Biochemist: The target is a polyketide cyclase from Actinomycetes, with this sequence: MESEHGSAEYGSIERELHVDASPEVVFEVLSKPEYIRDWWSAENDVEPTAGATGRLTWTDEGGGESKSEPFTVVEADPPRTFSFRWTYDESRTGGAGTPAGPGNSLLVTFELVPSGEGTTVRFRETGYRERGWEAALLEAYYNDHRQGWDFYLARLAACADRLAATR

The starting design is a 77-residue minibinder: MREIDFRFLRRLYRPMIRGIRRARGNPRLLRELLRVMREFQRAFAEFQRNGGRPDERLRRATEEVERALREASEELR

Computed backbone of the complex, before any changes:
Amino acid sequence: MESEHGSAEYGSIERELHVDASPEVVFEVLSKPEYIRDWWSAENDVEPTAGATGRLTWTDEGGGESKSEPFTVVEADPPRTFSFRWTYDESRTGGAGTPAGPGNSLLVTFELVPSGEGTTVRFRETGYRERGWEAALLEAYYNDHRQGWDFYLARLAACADRLAATR
Amino acid sequence: MREIDFRFLRRLYRPMIRGIRRARGNPRLLRELLRVMREFQRAFAEFQRNGGRPDERLRRATEEVERALREASEELR
């Protein structure tokens, strides 16, 4: 079993990265639909207000079936914290019209800490054990998300760098 | 020859998850699916570390996943 932060039994995914952009710029990248579309490749209607709900939609580039997941903003404290819940790989929860809440979703938290002229971004995704997945399924979902977040967090950093360069 | 990239590799997780769910009552099949899934995950992690360049290990790992999923579909009919 591989674990980067001593996470026993796949409890959370945690990453820390440095971004050459101010916390205010990074918060925009995290929370505005045009930037989420860029770094996360999702059509969306994010409103960065606690309690706001919406959907994240990924369309298969080959013209295949889209994936759509409800989300709920939990905290929006610019420029320090942005957190939300979303369902992942659970078509029944998204198709049933059920909002993303503690029993059917994962919690994502971004904490932004000023670091020189840039930002240290602390990322965490939790809630895997609350989904009630058996050990084998937990392993599969956790590693799918780990590999996805490694890819998309790099894109988030690149998006923030580009936006900062235009300011 | 099939294009192997990040998007293709991520798509294999859903069928694997579905196969694992369906194999609960078949310990031999479950062990086989877990074995191929774990090798796939290791090869995928290496693919990400080496800048997204497919190699022979990754190609074999994806073929093994696809083979195991076909066998699972047949055994669980």

Where does it sit on the target?

Structural biologist: The site centers on a helical stretch of the target from A136 to Y152. Around it lie an acidic loop carrying D60, E61 and E65, a strand bearing K67, and target residues D89, R92 and E134. The binder meets this surface with its first two helices. Every structure and binding outcome we discuss is a computational prediction, not a measurement.

Biochemist: Let's compare each design with the best so far, the baseline. What does A45S do in the binder's second helix?

Structural biologist: It is predicted to strengthen binding greatly, and it becomes the baseline. Alanine only grazes target Q147, whereas serine hydrogen-bonds to target R146 and Q147. The hydroxyl probably suits these polar neighbors while adding little bulk. Elsewhere, binder R14 gains a salt bridge to target E65.

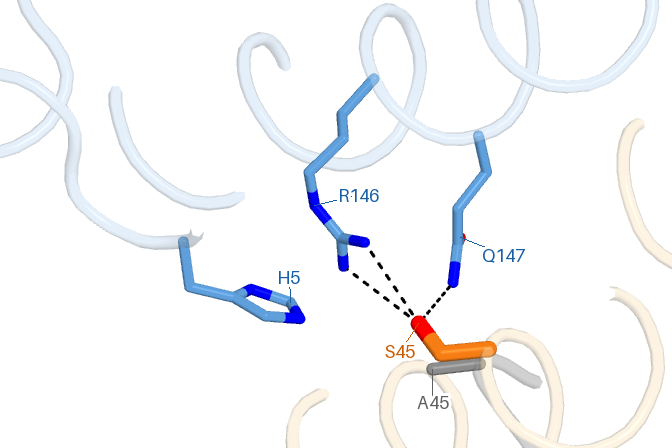
A45S near target R146 and Q147, with the old side chain gray, the new one orange and target residues blue. Each close-up shows one of several predicted models, with close polar atoms joined by dashes; the text follows the consensus of the predictions, so the two can differ.

Biochemist: What about Q41D, a turn earlier in that helix?

Structural biologist: That change is predicted to weaken binding sharply, so Q41 stays. In the baseline, glutamine lies against target N143, hydrogen-bonds to it, and has a backbone hydrogen bond with target Q147. Aspartate is shorter and charged, which may suit this spot poorly, but the design has no reliable modelled placement to show what is lost.

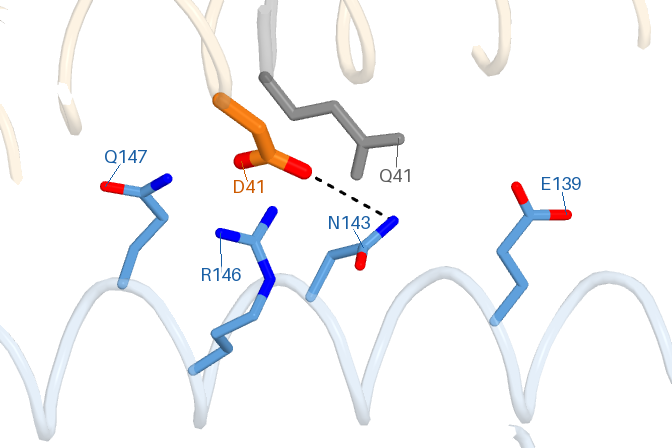
Q41D with target E139, N143, R146 and Q147.

Biochemist: How does R7N fare in the first helix?

Structural biologist: Predicted binding is about the same, and the baseline keeps arginine. Its salt bridge to target E61 disappears, and asparagine finds no lasting contact, so that bridge seems dispensable in this design.

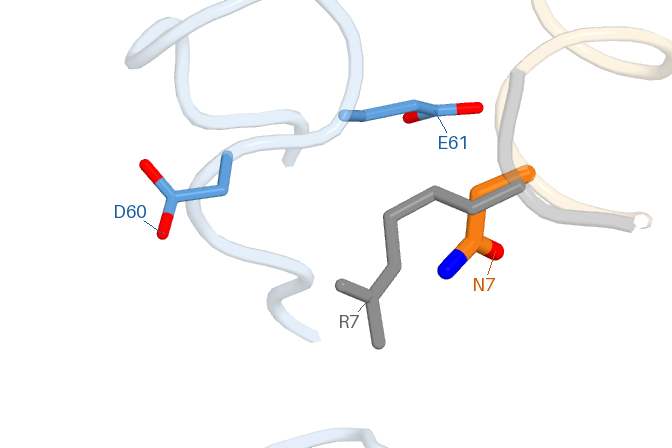
R7N beside target D60 and E61.

Biochemist: And R21E, a charge reversal farther along that helix?

Structural biologist: It is predicted to strengthen binding, and joins A45S in the baseline. Arginine has a salt bridge to target D89 and a hydrogen bond to target Y141, but sits near the target's positive R92. Glutamate gives up those bonds and pairs with R92, still resting against it and target L137. Turning repulsion into attraction probably explains the gain, even though binder R14 and R18 now lie near like charges, target K67 and R92 respectively.

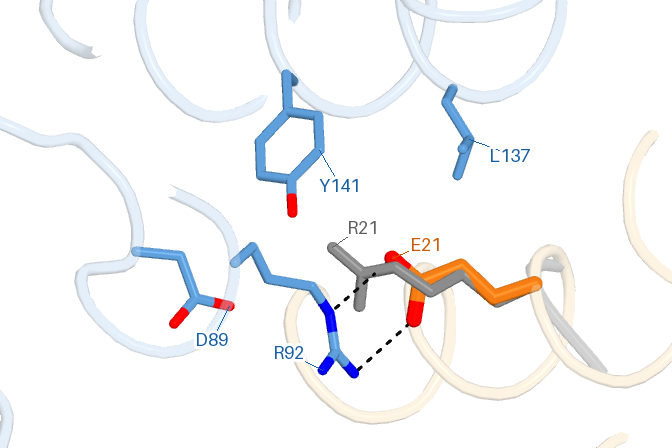
R21E among target D89, R92, L137 and Y141.

Biochemist: What happens with Q48N in the second helix?

Structural biologist: Binding is predicted to weaken, so the change is dropped. Glutamine rests on target Q147 and hydrogen-bonds to its backbone, while asparagine only brushes target Q147 and D150. The shorter amide apparently lacks the reach, and a hydrogen bond gained between binder Q41 and target N143 does not compensate.

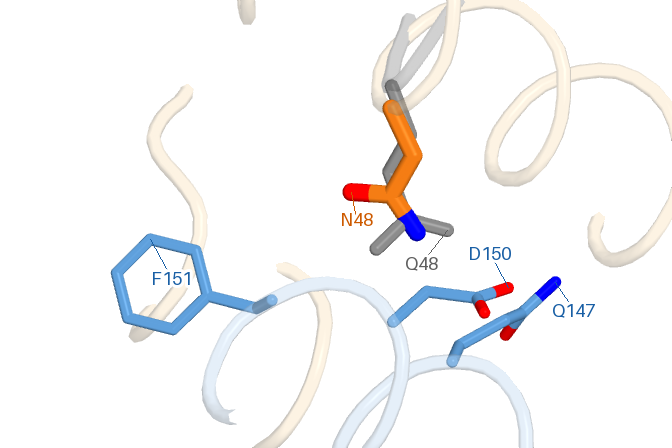
Q48N with target Q147, D150 and F151.

Biochemist: And E39A, in the same helix?

Structural biologist: This design is predicted to weaken binding greatly, and E39 stays. Neither side chain has a persistent contact with the target, so local contacts don't explain it. The interface does shift elsewhere: binder Y13, for example, loses its hydrogen bond to target Q147 and gains one to the backbone of target A140. The effect may be indirect.

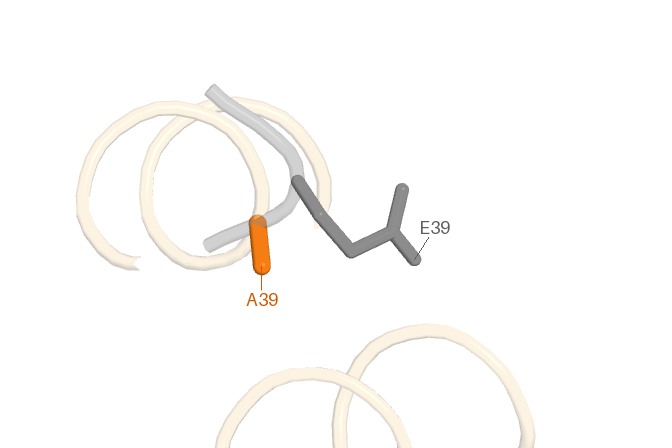
E39A, with no target residue near enough to show.

Biochemist: What does L34M do, earlier in the second helix?

Structural biologist: It leaves predicted binding essentially unchanged, so leucine remains. Both residues lie against target A136. Methionine also reaches target E139, with no evident benefit.

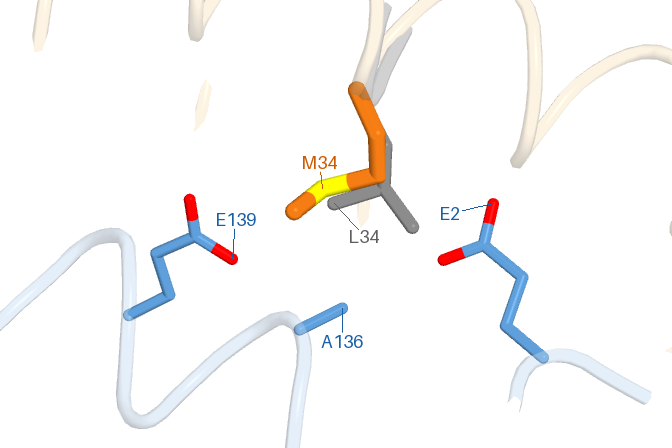
L34M near target A136 and E139.

Biochemist: Back in the first helix, how about Y13H?

Structural biologist: Histidine is predicted to weaken binding substantially and is not kept. Tyrosine lies across target N143, D144 and Q147 and hydrogen-bonds to Q147. Histidine retains a hydrogen bond there but packs only against D144, and binder R10, R18 and M37 lose packing too. The larger ring's coverage seems to matter beyond the hydrogen bond.

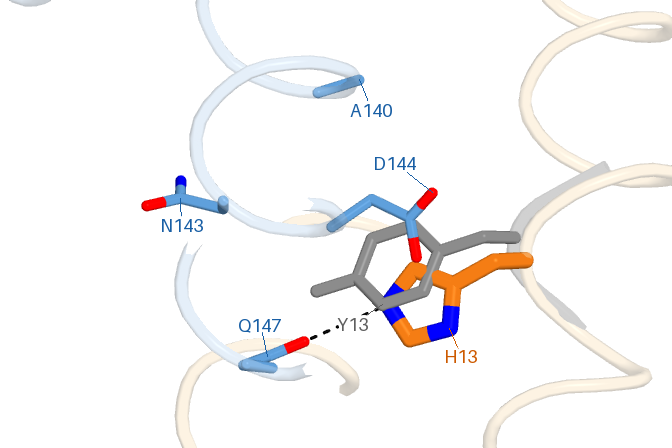
Y13H with target A140, N143, D144 and Q147.

Biochemist: What does R7N do now that the baseline includes R21E?

Structural biologist: Here it is predicted to weaken binding, so R7 stays. In this baseline, arginine forms a salt bridge with target D60, rests on target E61 and hydrogen-bonds to the backbone of target T59. Asparagine keeps the backbone bond and touches D60 without the charge pairing. Binder R10 also switches its salt bridge from target D144 to D60. The same change may cost more because arginine now does more.

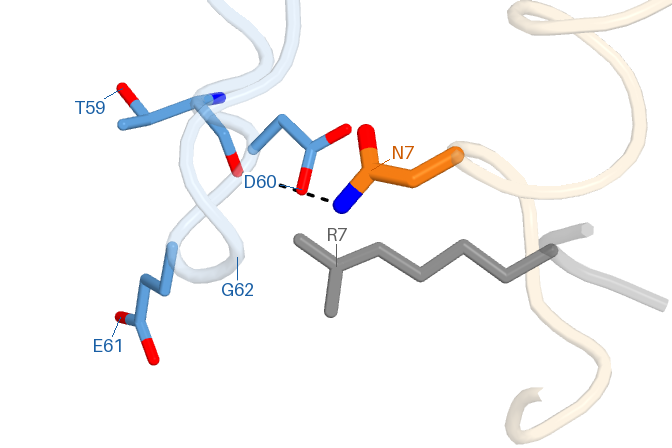
R7N beside target T59, D60, E61 and G62.

Biochemist: What comes of L34W in the second helix?

Structural biologist: Binding is predicted to weaken markedly, and the baseline stands. Tryptophan keeps leucine's contact with target A136 and adds a hydrogen bond to target E139, so the contacts don't account for the loss. Its bulk may be hard to accommodate.

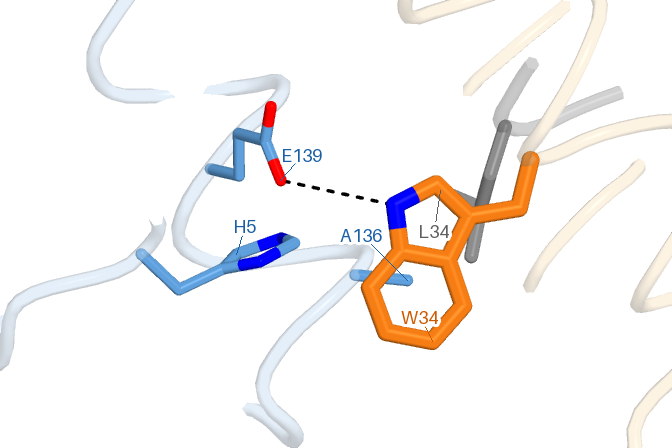
L34W with target H5, A136 and E139.

Biochemist: And F6Y, near the start of the first helix?

Structural biologist: The added hydroxyl is predicted to weaken binding, so phenylalanine stays. F6 nestles against target G148, F151 and Y152, while tyrosine keeps only F151. This largely nonpolar patch seems to suit an unsubstituted ring better.

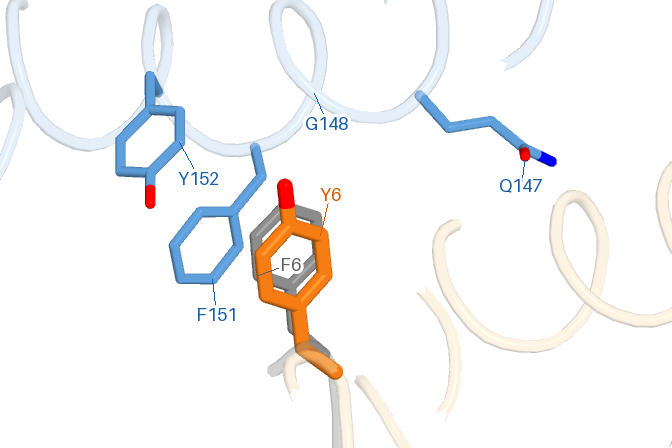
F6Y near target G148, F151 and Y152.

Biochemist: How does L34K compare with the baseline?

Structural biologist: It makes little difference to predicted binding and is not carried forward. Lysine touches target A136 as leucine does, though binder R24 loses its packing against target E134. Position 34 appears to tolerate flexible chains, charged or not, better than a bulky ring.

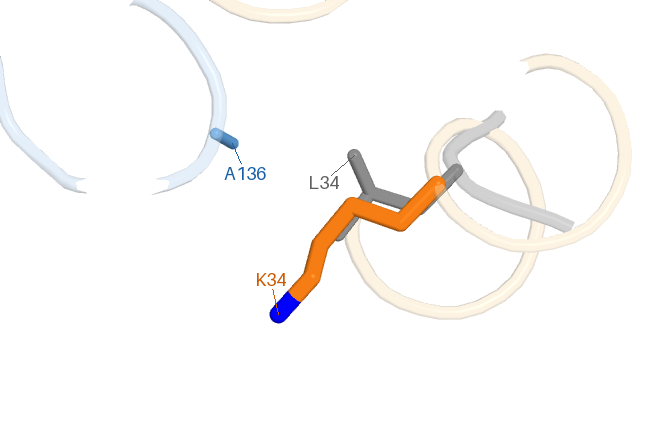
L34K beside target A136.

Biochemist: What about R10N in the first helix?

Structural biologist: That is predicted to weaken binding severely, and R10 remains. Arginine pairs with target D144 and lies against target G148. Asparagine does neither and merely skims target K67. Binder F6, R18 and R38 also lose packing, suggesting that the long, positive side chain helps seat the wider interface.

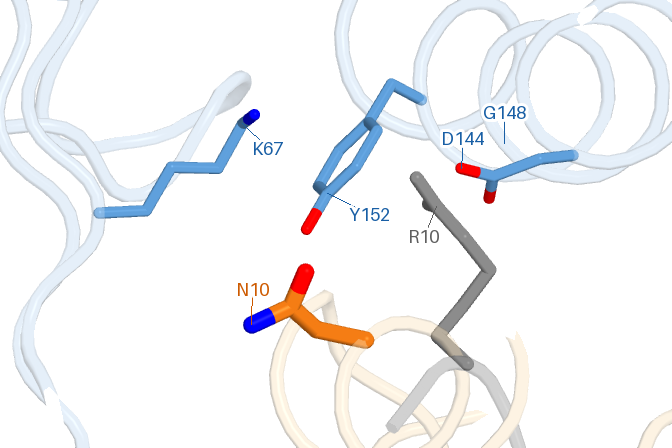
R10N with target K67, D144, G148 and Y152.

Biochemist: And F6L, a turn away?

Structural biologist: Leucine is predicted to weaken binding greatly, so it is set aside. Of phenylalanine's target partners, it keeps F151 and loses G148 and Y152. Binder R10, R38 and Q48 lose packing as well, although binder E3 gains a salt bridge to target R155. Together with F6Y, this suggests that the patch needs phenylalanine's shape as well as its nonpolar character.

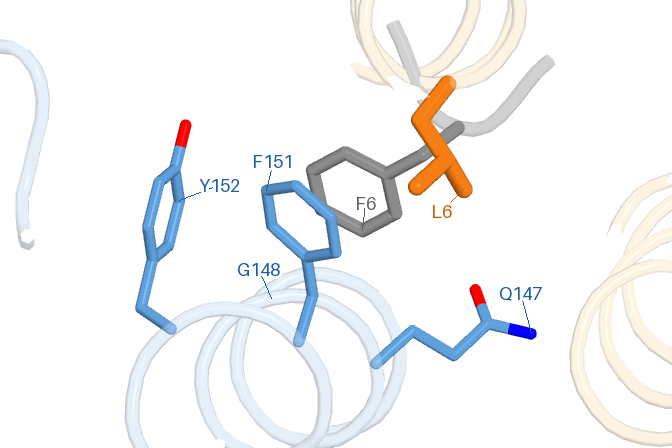
F6L near target G148, F151 and Y152.

Biochemist: What does R14K do in the middle of that helix?

Structural biologist: Predicted binding holds about level, and the baseline keeps R14. Lysine preserves the salt bridge to target E65 and avoids arginine's closeness to target K67, while binder R24 loses packing against target E134. Either positive residue seems to serve.

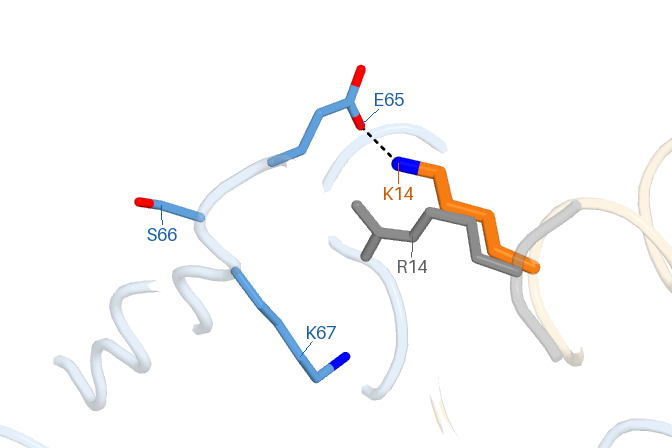
R14K beside target E65, S66 and K67.

Biochemist: How about R24M, in the loop after the first helix?

Structural biologist: There is no appreciable shift in predicted binding, so R24 stays. Methionine gives up the salt bridge to target E134 but still lies against that residue and also reaches target L137. The added packing may offset the lost charge pair.

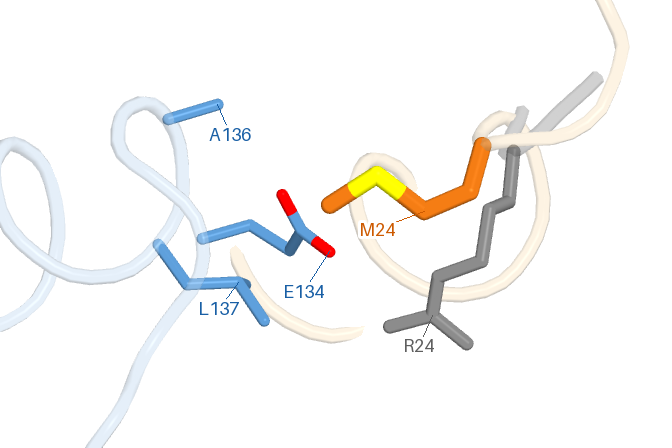
R24M with target E134, A136 and L137.

Biochemist: And E21F, in the first helix?

Structural biologist: It is predicted to weaken binding considerably, and glutamate is retained. Phenylalanine still touches target L137 but loses both the packing and the salt bridge with target R92, and binder R18 stops packing against R92 too. This supports the inference that position 21 benefits from a negative charge.

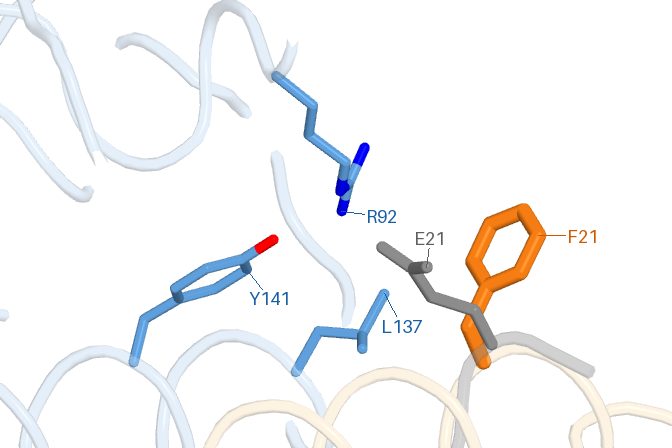
E21F among target R92, L137 and Y141.

Biochemist: Which design is best overall?

Structural biologist: The A45S/R21E design. Together these changes are predicted to strengthen binding greatly over the start, and the interface is modelled with confidence. Its sequence is: MREIDFRFLRRLYRPMIRGIERARGNPRLLRELLRVMREFQRAFSEFQRNGGRPDERLRRATEEVERALREASEELR

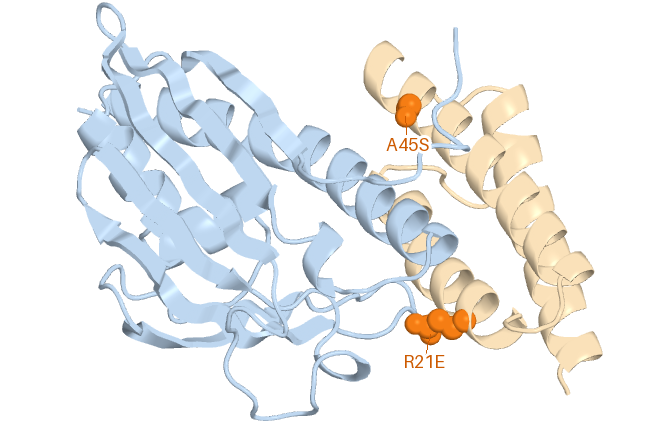
The final complex, with the target pale blue, the binder pale orange and the A45S/R21E side chains as orange spheres.

Biochemist: So what does this target want from a binder?

Structural biologist: Along the target's helical stretch, the predictions favor phenylalanine at binder position 6 against G148, F151 and Y152, arginine at 10 to pair with D144, and tyrosine at 13 across N143, D144 and Q147. They also favor neutral hydrogen-bonding residues around target Q147: glutamine at binder positions 41 and 48, and a small serine at 45 that also reaches target R146.

Around that core, they favor complementary charges, with binder E21 facing target R92 and binder R7 and R14 facing the acidic loop. Binder I17, I20 and M37 supply nonpolar contacts in the model, though no change tests them. There is room for lysine at binder position 14, methionine at 24, and either at 34.

On the binder, the predictions argue against shorter side chains at 7, 10, 13, 41 and 48, tyrosine or leucine at 6, arginine or phenylalanine at 21, and tryptophan at 34. They also favor keeping E39 over alanine, even though it makes no lasting contact with the target.